The target is a DNA binding domain-containing protein of the excisionase family from Selenomonas, or possibly one domain of it. Its binding site spans helices and adjoining loops, mixing hydrophobic side chains with polar and charged ones.

Target sequence: MQNQEKILLTINEFSRITGIGEKTARRLSHVRGFPALRVGRRIMIHRTAADKWLADCAAHQDNCLPSLH

The binder is a nanobody, numbered sequentially like the target, and it starts as: EVQLVESGGGLVQPGGSLRLSCAASGFISGASRMGWFRQAPGQEREFVAAIIWAIGLPDYSDSAEGRFTISRDNAKNTVYLQMNSLKPEDTGVYFCARRDLFAPDAGADVWGQGTQVTVSS

The two are predicted to dock like this:
């Protein structure tokens, strides 16, 4: 499996891979606990950590309510 | 095996409302995006709205934003599309779809059979 080898994704790359609109992806990147980090002025999403984080949210639904504030 | 069953379509007058439902018959990963596409006769299937399952975060097309609301019910494995202020241009077959966000294979999408929405006087 050689697709999806990139570990850190820009918002644009994350949006293309997941199908999530860039506006929504940016909102997601600000949710408390979501594995995104700032590199200079850019937001980078850790691909594997994001997959695990979202999967864990479904398993522990009470612990992953989104911080929309 | 995961199956998606749509319901709630029908005939409605312009300005009216409909609520579509899509029940999933299997496990839905929190890293899933689930939502709605529509297809009018002679047109390509177009995105309407979707939600990230784990956190309930919605994403809308420009045509849907402001008029449609997507939501989900974890206990019932169901997503809903509340459609308000319907226009004849909204007429089409509405398909429920589920996609794992990080699936390595394009064939990871799961589709329902579709439900017809007709907006006409």
């Amino acid at each position: 499996m050689q697709n999806q080898e990139k570990i850190l994704l820009t918002i644009n790359e994350f949006s293309r891979i997941t199908g999530i609109g860039e506006k929504t992806a940016r909102r997601l990147s600000h949710v408390r606990g979501f594995p995104a980090l700032r590199v200079g002025r850019r937001i980078m999403i850790h691909r594997t950590a994001a997959d695990k984080w979202l999967a864990d949210c479904a398993a522990h639904q009470d612990n992953c309510l989104p911080s929309l504030h | 095996e995961v199956q998606l069953v749509e319901s709630g379509g029908g005939l409605v007058q312009p300005g009216g409302s409909l609520r579509l439902s899509c029940a999933a018959s299997g496990f839905i990963s929190g890293a899933s995006r689930m939502g709605w596409f529509r297809q009018a006769p002679g047109q390509e299937r177009e995105f309407v709205a979707a939600i990230i399952w784990a956190i309930g975060l919605p994403d809308y097309s420009d045509s849907a934003e402001g008029r449609f609301t997507i939501s989900r019910d974890n206990a019932k494995n169901t997503v809903y599309l509340q459609m308000n202020s319907l226009k004849p241009e909204d007429t089409g077959v509405y398909f429920c779809a589920r996609r794992d966000l990080f699936a390595p294979d394009a064939g990871a999408d799961v589709w329902g059979q579709g439900t017809q929405v007709t907006v006409s006087s």

All structures and outcomes here are computed predictions, and none comes from experiment. At the outset, the binder's CDR1 loop meets target Gly19 and Leu54, CDR2 reaches target residues including Ile20, Thr24 and Trp53, and CDR3 covers a patch around target Phe14 and Thr18. Each trial makes replacements in the baseline, meaning the best design so far.

The first trial puts glutamate in place of Ala31, which rests against target Leu54, and arginine in place of Phe102, which sits among target Phe14, Thr18, Arg47, Ala50 and Asp51. Relative to the baseline, predicted binding deteriorates. The variant cannot be placed reliably on the target. Both replacements bring charge into packed positions, and either could be responsible.

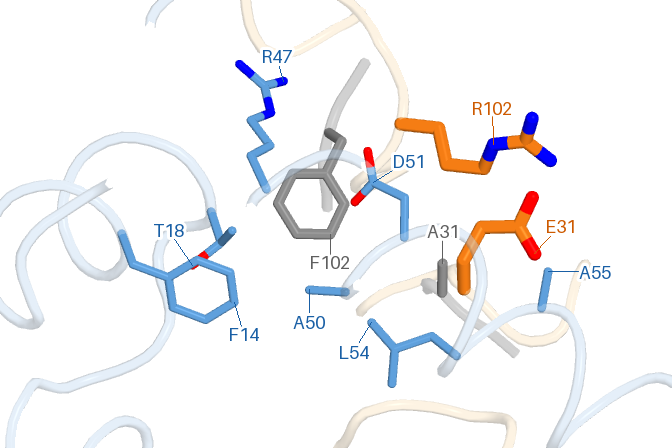
Arginine in place of Phe102 and glutamate in place of Ala31 near target Phe14, Arg47 and Leu54, with old side chains gray, new ones orange and target residues blue. In every panel, a dashed line is a polar contact in that particular model; some don't hold up in repeat predictions, and the text doesn't count them.

Next, the binder takes valine in place of Leu101, which contacts target Thr18 and Ile20, and arginine in place of Pro104, which has no lasting contact. What follows is enhanced predicted binding, and both CDR3 replacements are kept. Val101 meets target Thr18 and Leu54, Arg104 grazes target Asp51, and binder Arg33 stops packing against target Gly19. Charge attraction may help, but the credit cannot be divided.

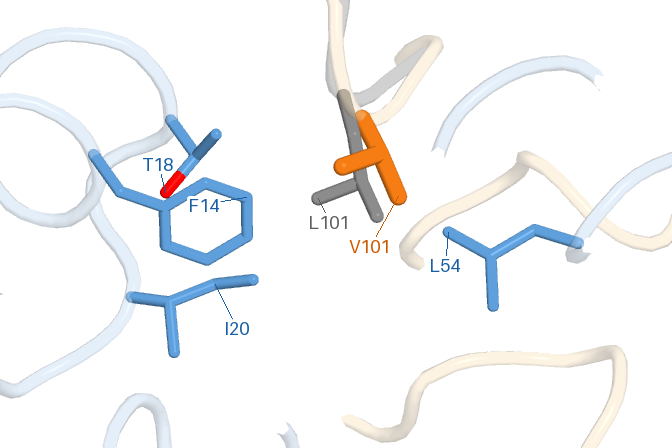
Valine in place of Leu101, with target Thr18, Ile20 and Leu54.

Binder Ala31 now touches target Leu54 and Ala55, and Val101 touches target Thr18 and Leu54. When valine in place of Ala31 and leucine in place of Val101 are introduced, modelled binding declines. No dependable structure emerges to show which replacement is at fault.

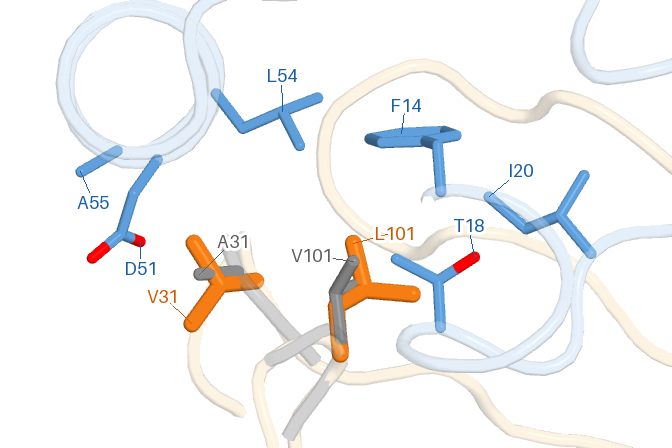
Leucine in place of Val101 and valine in place of Ala31, with target Thr18, Leu54 and Ala55.

In CDR1, Gly30 brushes target Leu54 and Ala55. Bearing tryptophan in place of Gly30, the binder is predicted to bind less strongly. Its position becomes uncertain. The loop may lack room for the large ring, or may need glycine's backbone freedom.

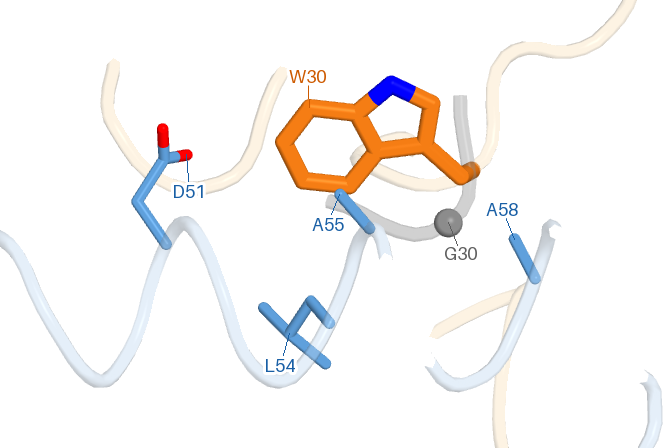
Tryptophan in place of Gly30, with target Leu54 and Ala55.

In CDR2, Asp59 lies against target Thr24 and hydrogen-bonds to it and to the backbone of target Gly21. According to the prediction, the variant with proline in place of Asp59 binds far worse than the baseline. No clear binding mode remains, plausibly because proline's side chain can make neither hydrogen bond and its ring constrains the backbone.

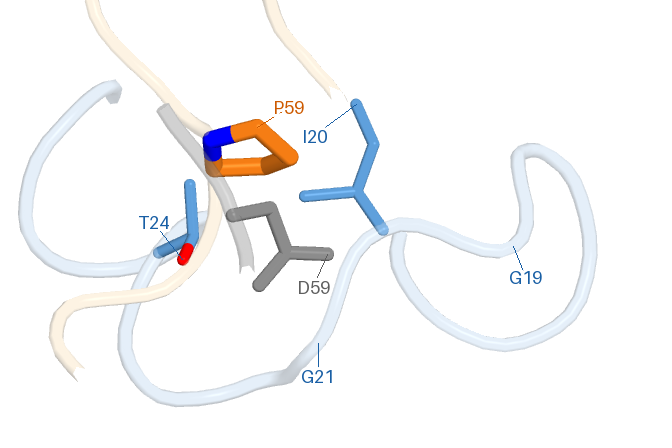
Proline in place of Asp59, laid onto the earlier design's pose, with target Gly21 and Thr24.

The next trial puts phenylalanine in place of Ala54, a CDR2 residue touching target Leu54. Relative to the baseline, predicted binding deteriorates sharply. The complex is poorly defined, and a likely reason is that an aromatic ring cannot fit where a methyl group does.

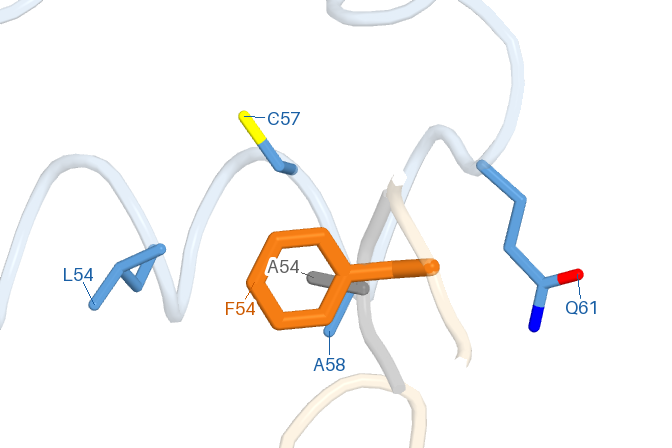
Phenylalanine in place of Ala54, with target Leu54, Cys57 and Ala58.

The binder then receives isoleucine in place of Arg33, a CDR1 residue that hydrogen-bonds to the target's Gly19 backbone and leans on its Ile20. There is essentially no net effect on computed binding, so Arg33 stays. Ile33 packs against target Thr18 and Ile20. Elsewhere, binder Asp59, Val101 and Phe102 gain contacts while Ala31 and Ile52 lose some. Nonpolar packing seems to offset the missing hydrogen bond.

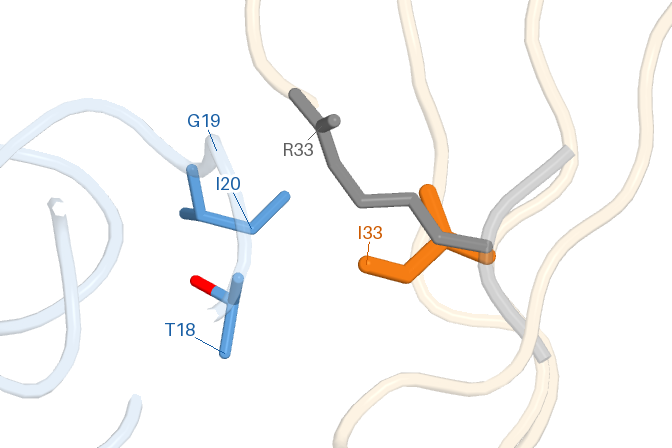
Isoleucine in place of Arg33, with target Thr18, Gly19 and Ile20.

Binder Gly30 still makes only light contact with target Leu54 and Ala55. When glutamate is introduced in its place, predicted binding declines steeply. The model settles on no arrangement. Two very different side chains have now fared badly here, suggesting that glycine's smallness or flexibility matters.

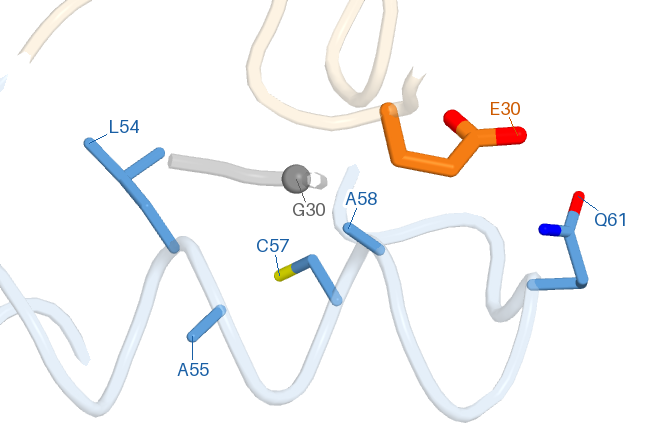
Glutamate in place of Gly30, with target Leu54, Ala55 and Ala58.

Bearing glycine in place of Ala54, whose methyl group meets target Leu54, the binder is expected to bind more strongly, and it becomes the baseline. Gly54 only skims target Leu54, Cys57 and Ala58, but binder Ile52 now reaches target Leu54. Removing a side chain may let the loop settle so that a neighbour packs better.

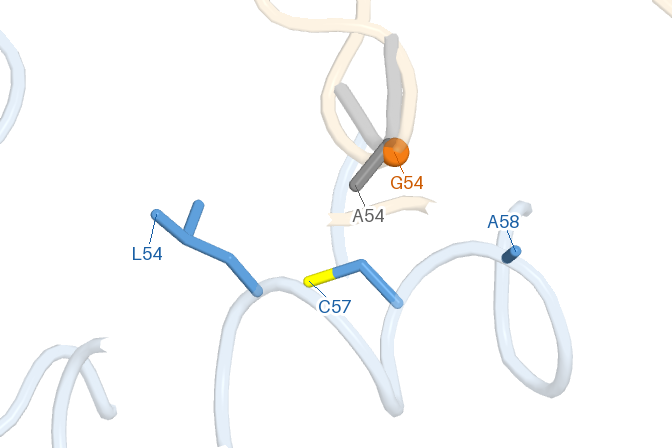
Glycine in place of Ala54, with target Leu54, Cys57 and Ala58.

Binder Asp59 hydrogen-bonds to target Gly21 and Thr24 and now also touches target Ile20, while Val101 contacts target Thr18 and Leu54. According to the prediction, a variant with tyrosine in place of both Asp59 and Val101 binds far worse. It has no trustworthy pose. Either ring might crowd the interface, and the aspartate's hydrogen bonds are probably lost.

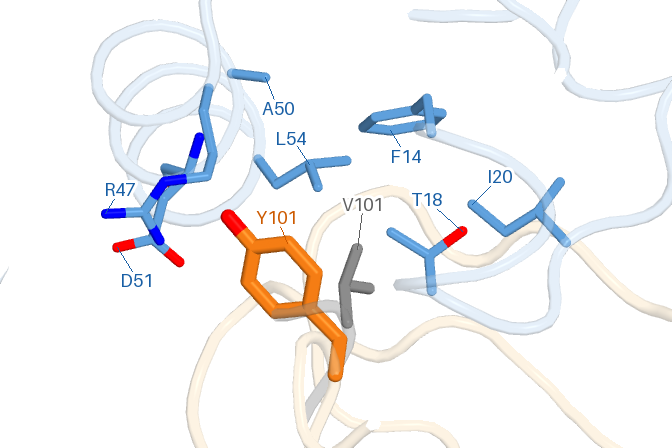
Tyrosine in place of Val101, with target Phe14, Thr18 and Leu54.

Another trial puts serine in place of Arg33, which now hydrogen-bonds to the target backbone at Thr18 and Gly19 and covers target Ile20. Relative to the baseline, modelled binding deteriorates greatly. The binder's placement is unresolved. In this background, serine may be too short to supply either arginine's hydrogen bonds or isoleucine's packing.

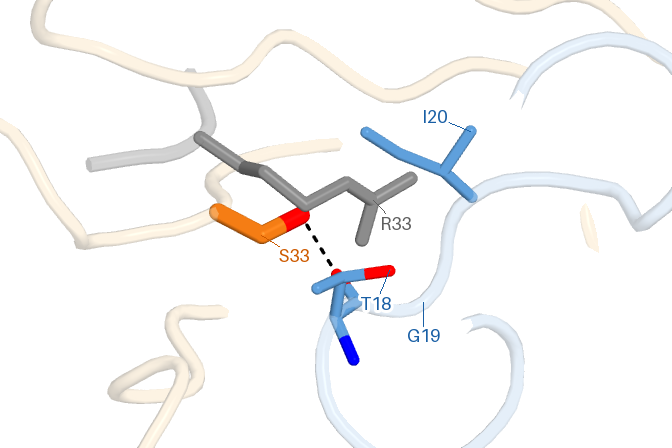
Serine in place of Arg33, with target Thr18, Gly19 and Ile20.

The binder next takes valine in place of Ala31, which contacts target Leu54 and Ala55, and alanine in place of Gly54, which skims target Leu54, Cys57 and Ala58. What follows is a large predicted impairment. Val31 keeps the same partners and Ala54 meets target Cys57, but binder Ile52 loses target Leu54. Undoing the earlier glycine gain probably explains part of the loss, and valine's bulk may add to it.

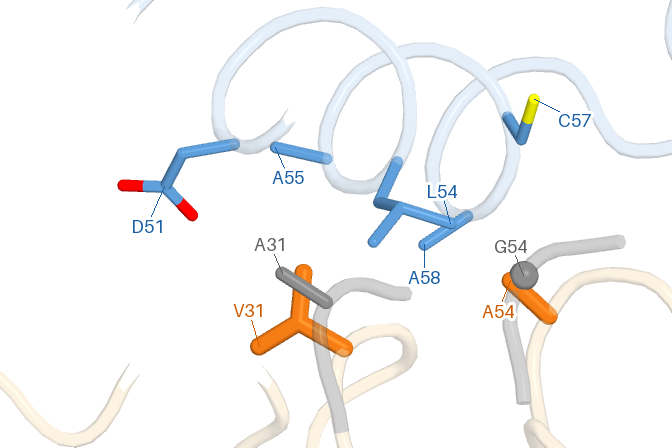
Valine in place of Ala31 and alanine in place of Gly54, with target Leu54, Ala55 and Cys57.

Binder Gly30 grazes target Leu54, Ala55 and Ala58, while Phe102 nestles among target Leu9, Phe14, Thr18, Arg47, Ala50 and Asp51. When isoleucine in place of Gly30 and tyrosine in place of Phe102 are introduced, computed binding declines sharply. No reliable complex results. Earlier trials cast suspicion on losing Gly30, so tyrosine's added hydroxyl cannot be judged separately.

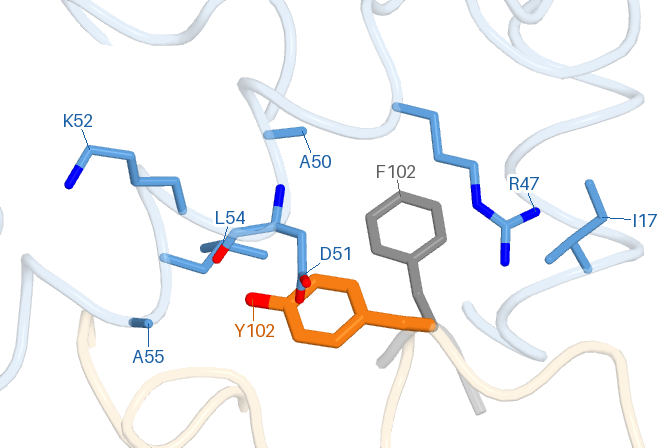
Tyrosine in place of Phe102, laid onto the earlier design's pose, with target Arg47, Ala50 and Asp51.

The following trial places glutamate in place of Asp59, the hydrogen-bond partner of target Gly21 and Thr24, and isoleucine in place of Val101, which touches target Thr18 and Leu54. Bearing both, the binder has about unchanged predicted strength, and neither is kept. Glu59 retains the packing and the bond to Gly21, though not the bond to Thr24, while Ile101 meets target Thr18 and Ile20. These conservative replacements may each be tolerated, or their effects may cancel.

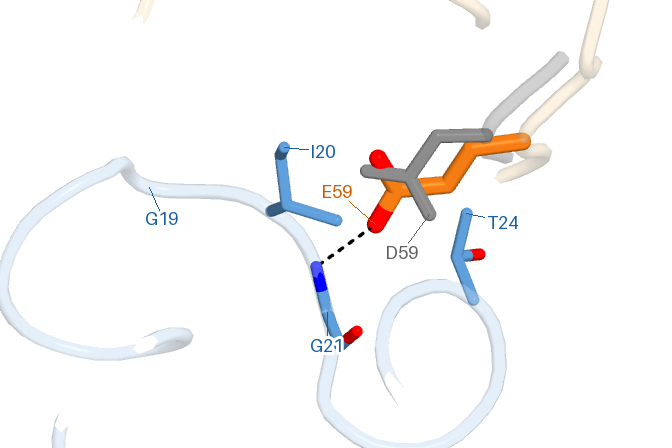
Glutamate in place of Asp59, with target Ile20, Gly21 and Thr24.

Next come serine in place of Arg33, which engages target Thr18, Gly19 and Ile20, and leucine in place of Val101, which contacts target Thr18 and Leu54. According to the prediction, this variant binds better, and both replacements carry forward. Ser33 just brushes target Ile20, Leu101 packs against target Thr18 and Ile20, and binder Ala31 gains target Asp51. Serine alone is strongly unfavorable, so the positions appear coupled: leucine may cover the Ile20 surface that arginine vacates.

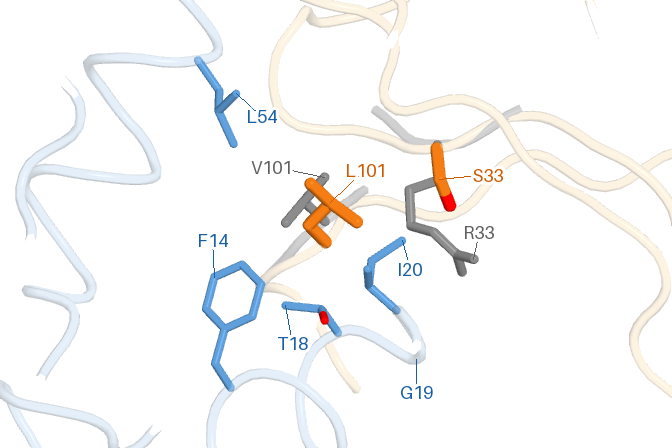
Leucine in place of Val101 and serine in place of Arg33, with target Thr18, Gly19 and Ile20.

A further trial puts threonine in place of Ile55, which lies against target Trp53, Leu54 and Cys57, and arginine in place of Phe102, which fills the patch around target Phe14 and makes a backbone hydrogen bond to target Arg47. Relative to the baseline, predicted binding deteriorates severely. The binder finds no convincing position. Both replacements sacrifice hydrophobic packing, and target Arg47 may repel the new arginine.

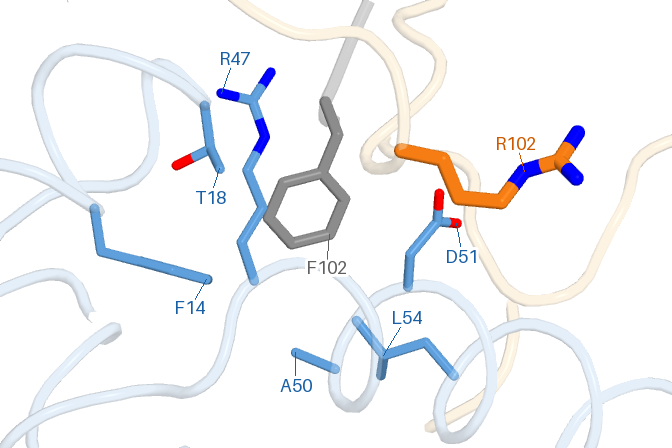
Arginine in place of Phe102, laid onto the earlier design's pose, with target Phe14, Arg47 and Asp51.

The binder is then given tyrosine in place of Gly54, which lightly touches target Leu54, Cys57 and Ala58. A major impairment of modelled binding follows. The bound geometry is uncertain, as with phenylalanine here, reinforcing the inference that space is tight against this stretch of target.

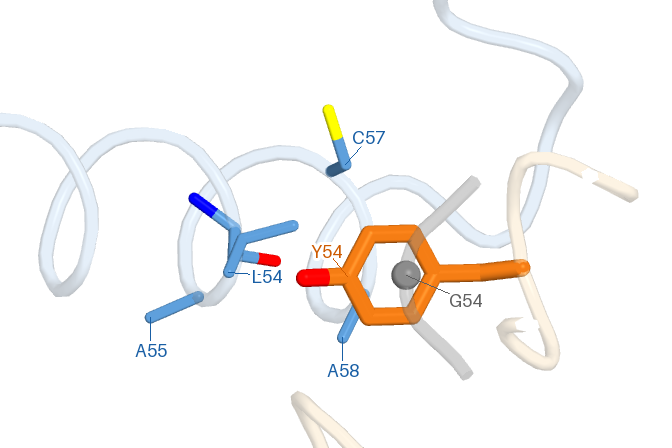
Tyrosine in place of Gly54, with target Leu54, Cys57 and Ala58.

In CDR3, Asp100 has no persistent contact with the target. When arginine is introduced in its place, predicted binding improves, and the replacement joins the baseline. Arg100 finds no steady partner either, so the contacts do not explain the gain.

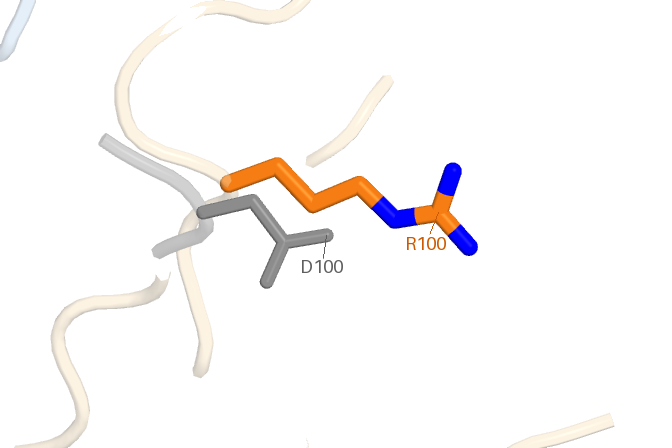
Arginine in place of Asp100, with no target residue close enough to be drawn.

Bearing methionine in place of Ser33, which only grazes target Ile20, the binder is predicted to bind less strongly, so serine stays. Met33 packs against target Ile20 and binder Phe102 gains target Ile17, but binder Asp59 loses its contact with Ile20. With Leu101 present, methionine may crowd a surface that is already covered.

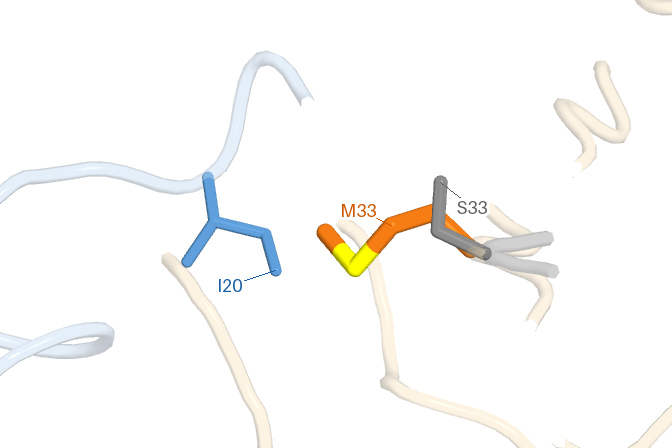
Methionine in place of Ser33, with target Ile20.

The best design overall carries serine in place of Arg33, glycine in place of Ala54, and arginine in place of both Asp100 and Pro104, with position 101 back at leucine. It is predicted to bind far better than the start, and its interface is modelled with confidence.

Final sequence: EVQLVESGGGLVQPGGSLRLSCAASGFISGASSMGWFRQAPGQEREFVAAIIWGIGLPDYSDSAEGRFTISRDNAKNTVYLQMNSLKPEDTGVYFCARRRLFARDAGADVWGQGTQVTVSS

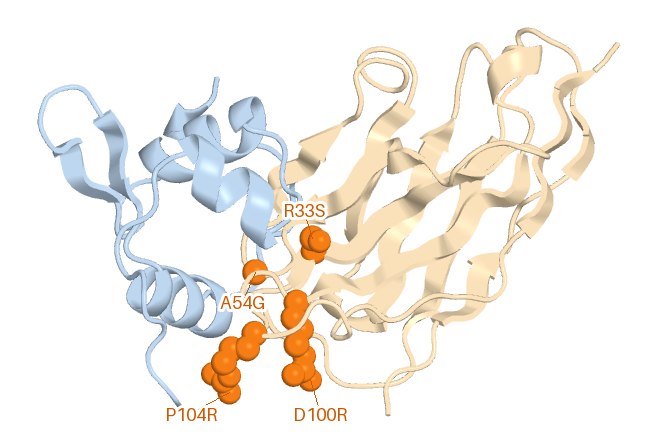
The whole final complex, with the target pale blue, the binder pale orange and side chains that differ from the start as orange spheres.

Against this target, the predictions favor a largely hydrophobic interface with an acidic anchor. Binder Phe102 occupies the patch formed by target Phe14, Thr18, Arg47, Ala50 and Asp51, and Leu101 covers target Thr18 and Ile20. In CDR2, Ile52 bridges target Ile20 and Leu54, Ile55 meets target Trp53, Leu54 and Cys57, and Leu57 meets target Thr24 and Leu28. Binder Asp59 hydrogen-bonds to target Gly21 and Thr24, with glutamate tolerated alongside Ile101. Framework Glu65 adds a salt bridge to target Lys23, though its contribution is untested.

Around these contacts, the predictions favor small binder residues: glycine at 30 and 54, probably alanine at 31, and serine at 33 when leucine occupies 101. Arginine is favored at 100 for reasons unseen, while its benefit at 104 is never isolated. They argue against bulk facing the target's Leu54 to Ala58 stretch, losing the carboxylate at binder position 59, and pairing Ser33 with Val101. On the evidence of paired replacements only, polar or charged side chains are also best avoided at binder positions 31, 55 and 102.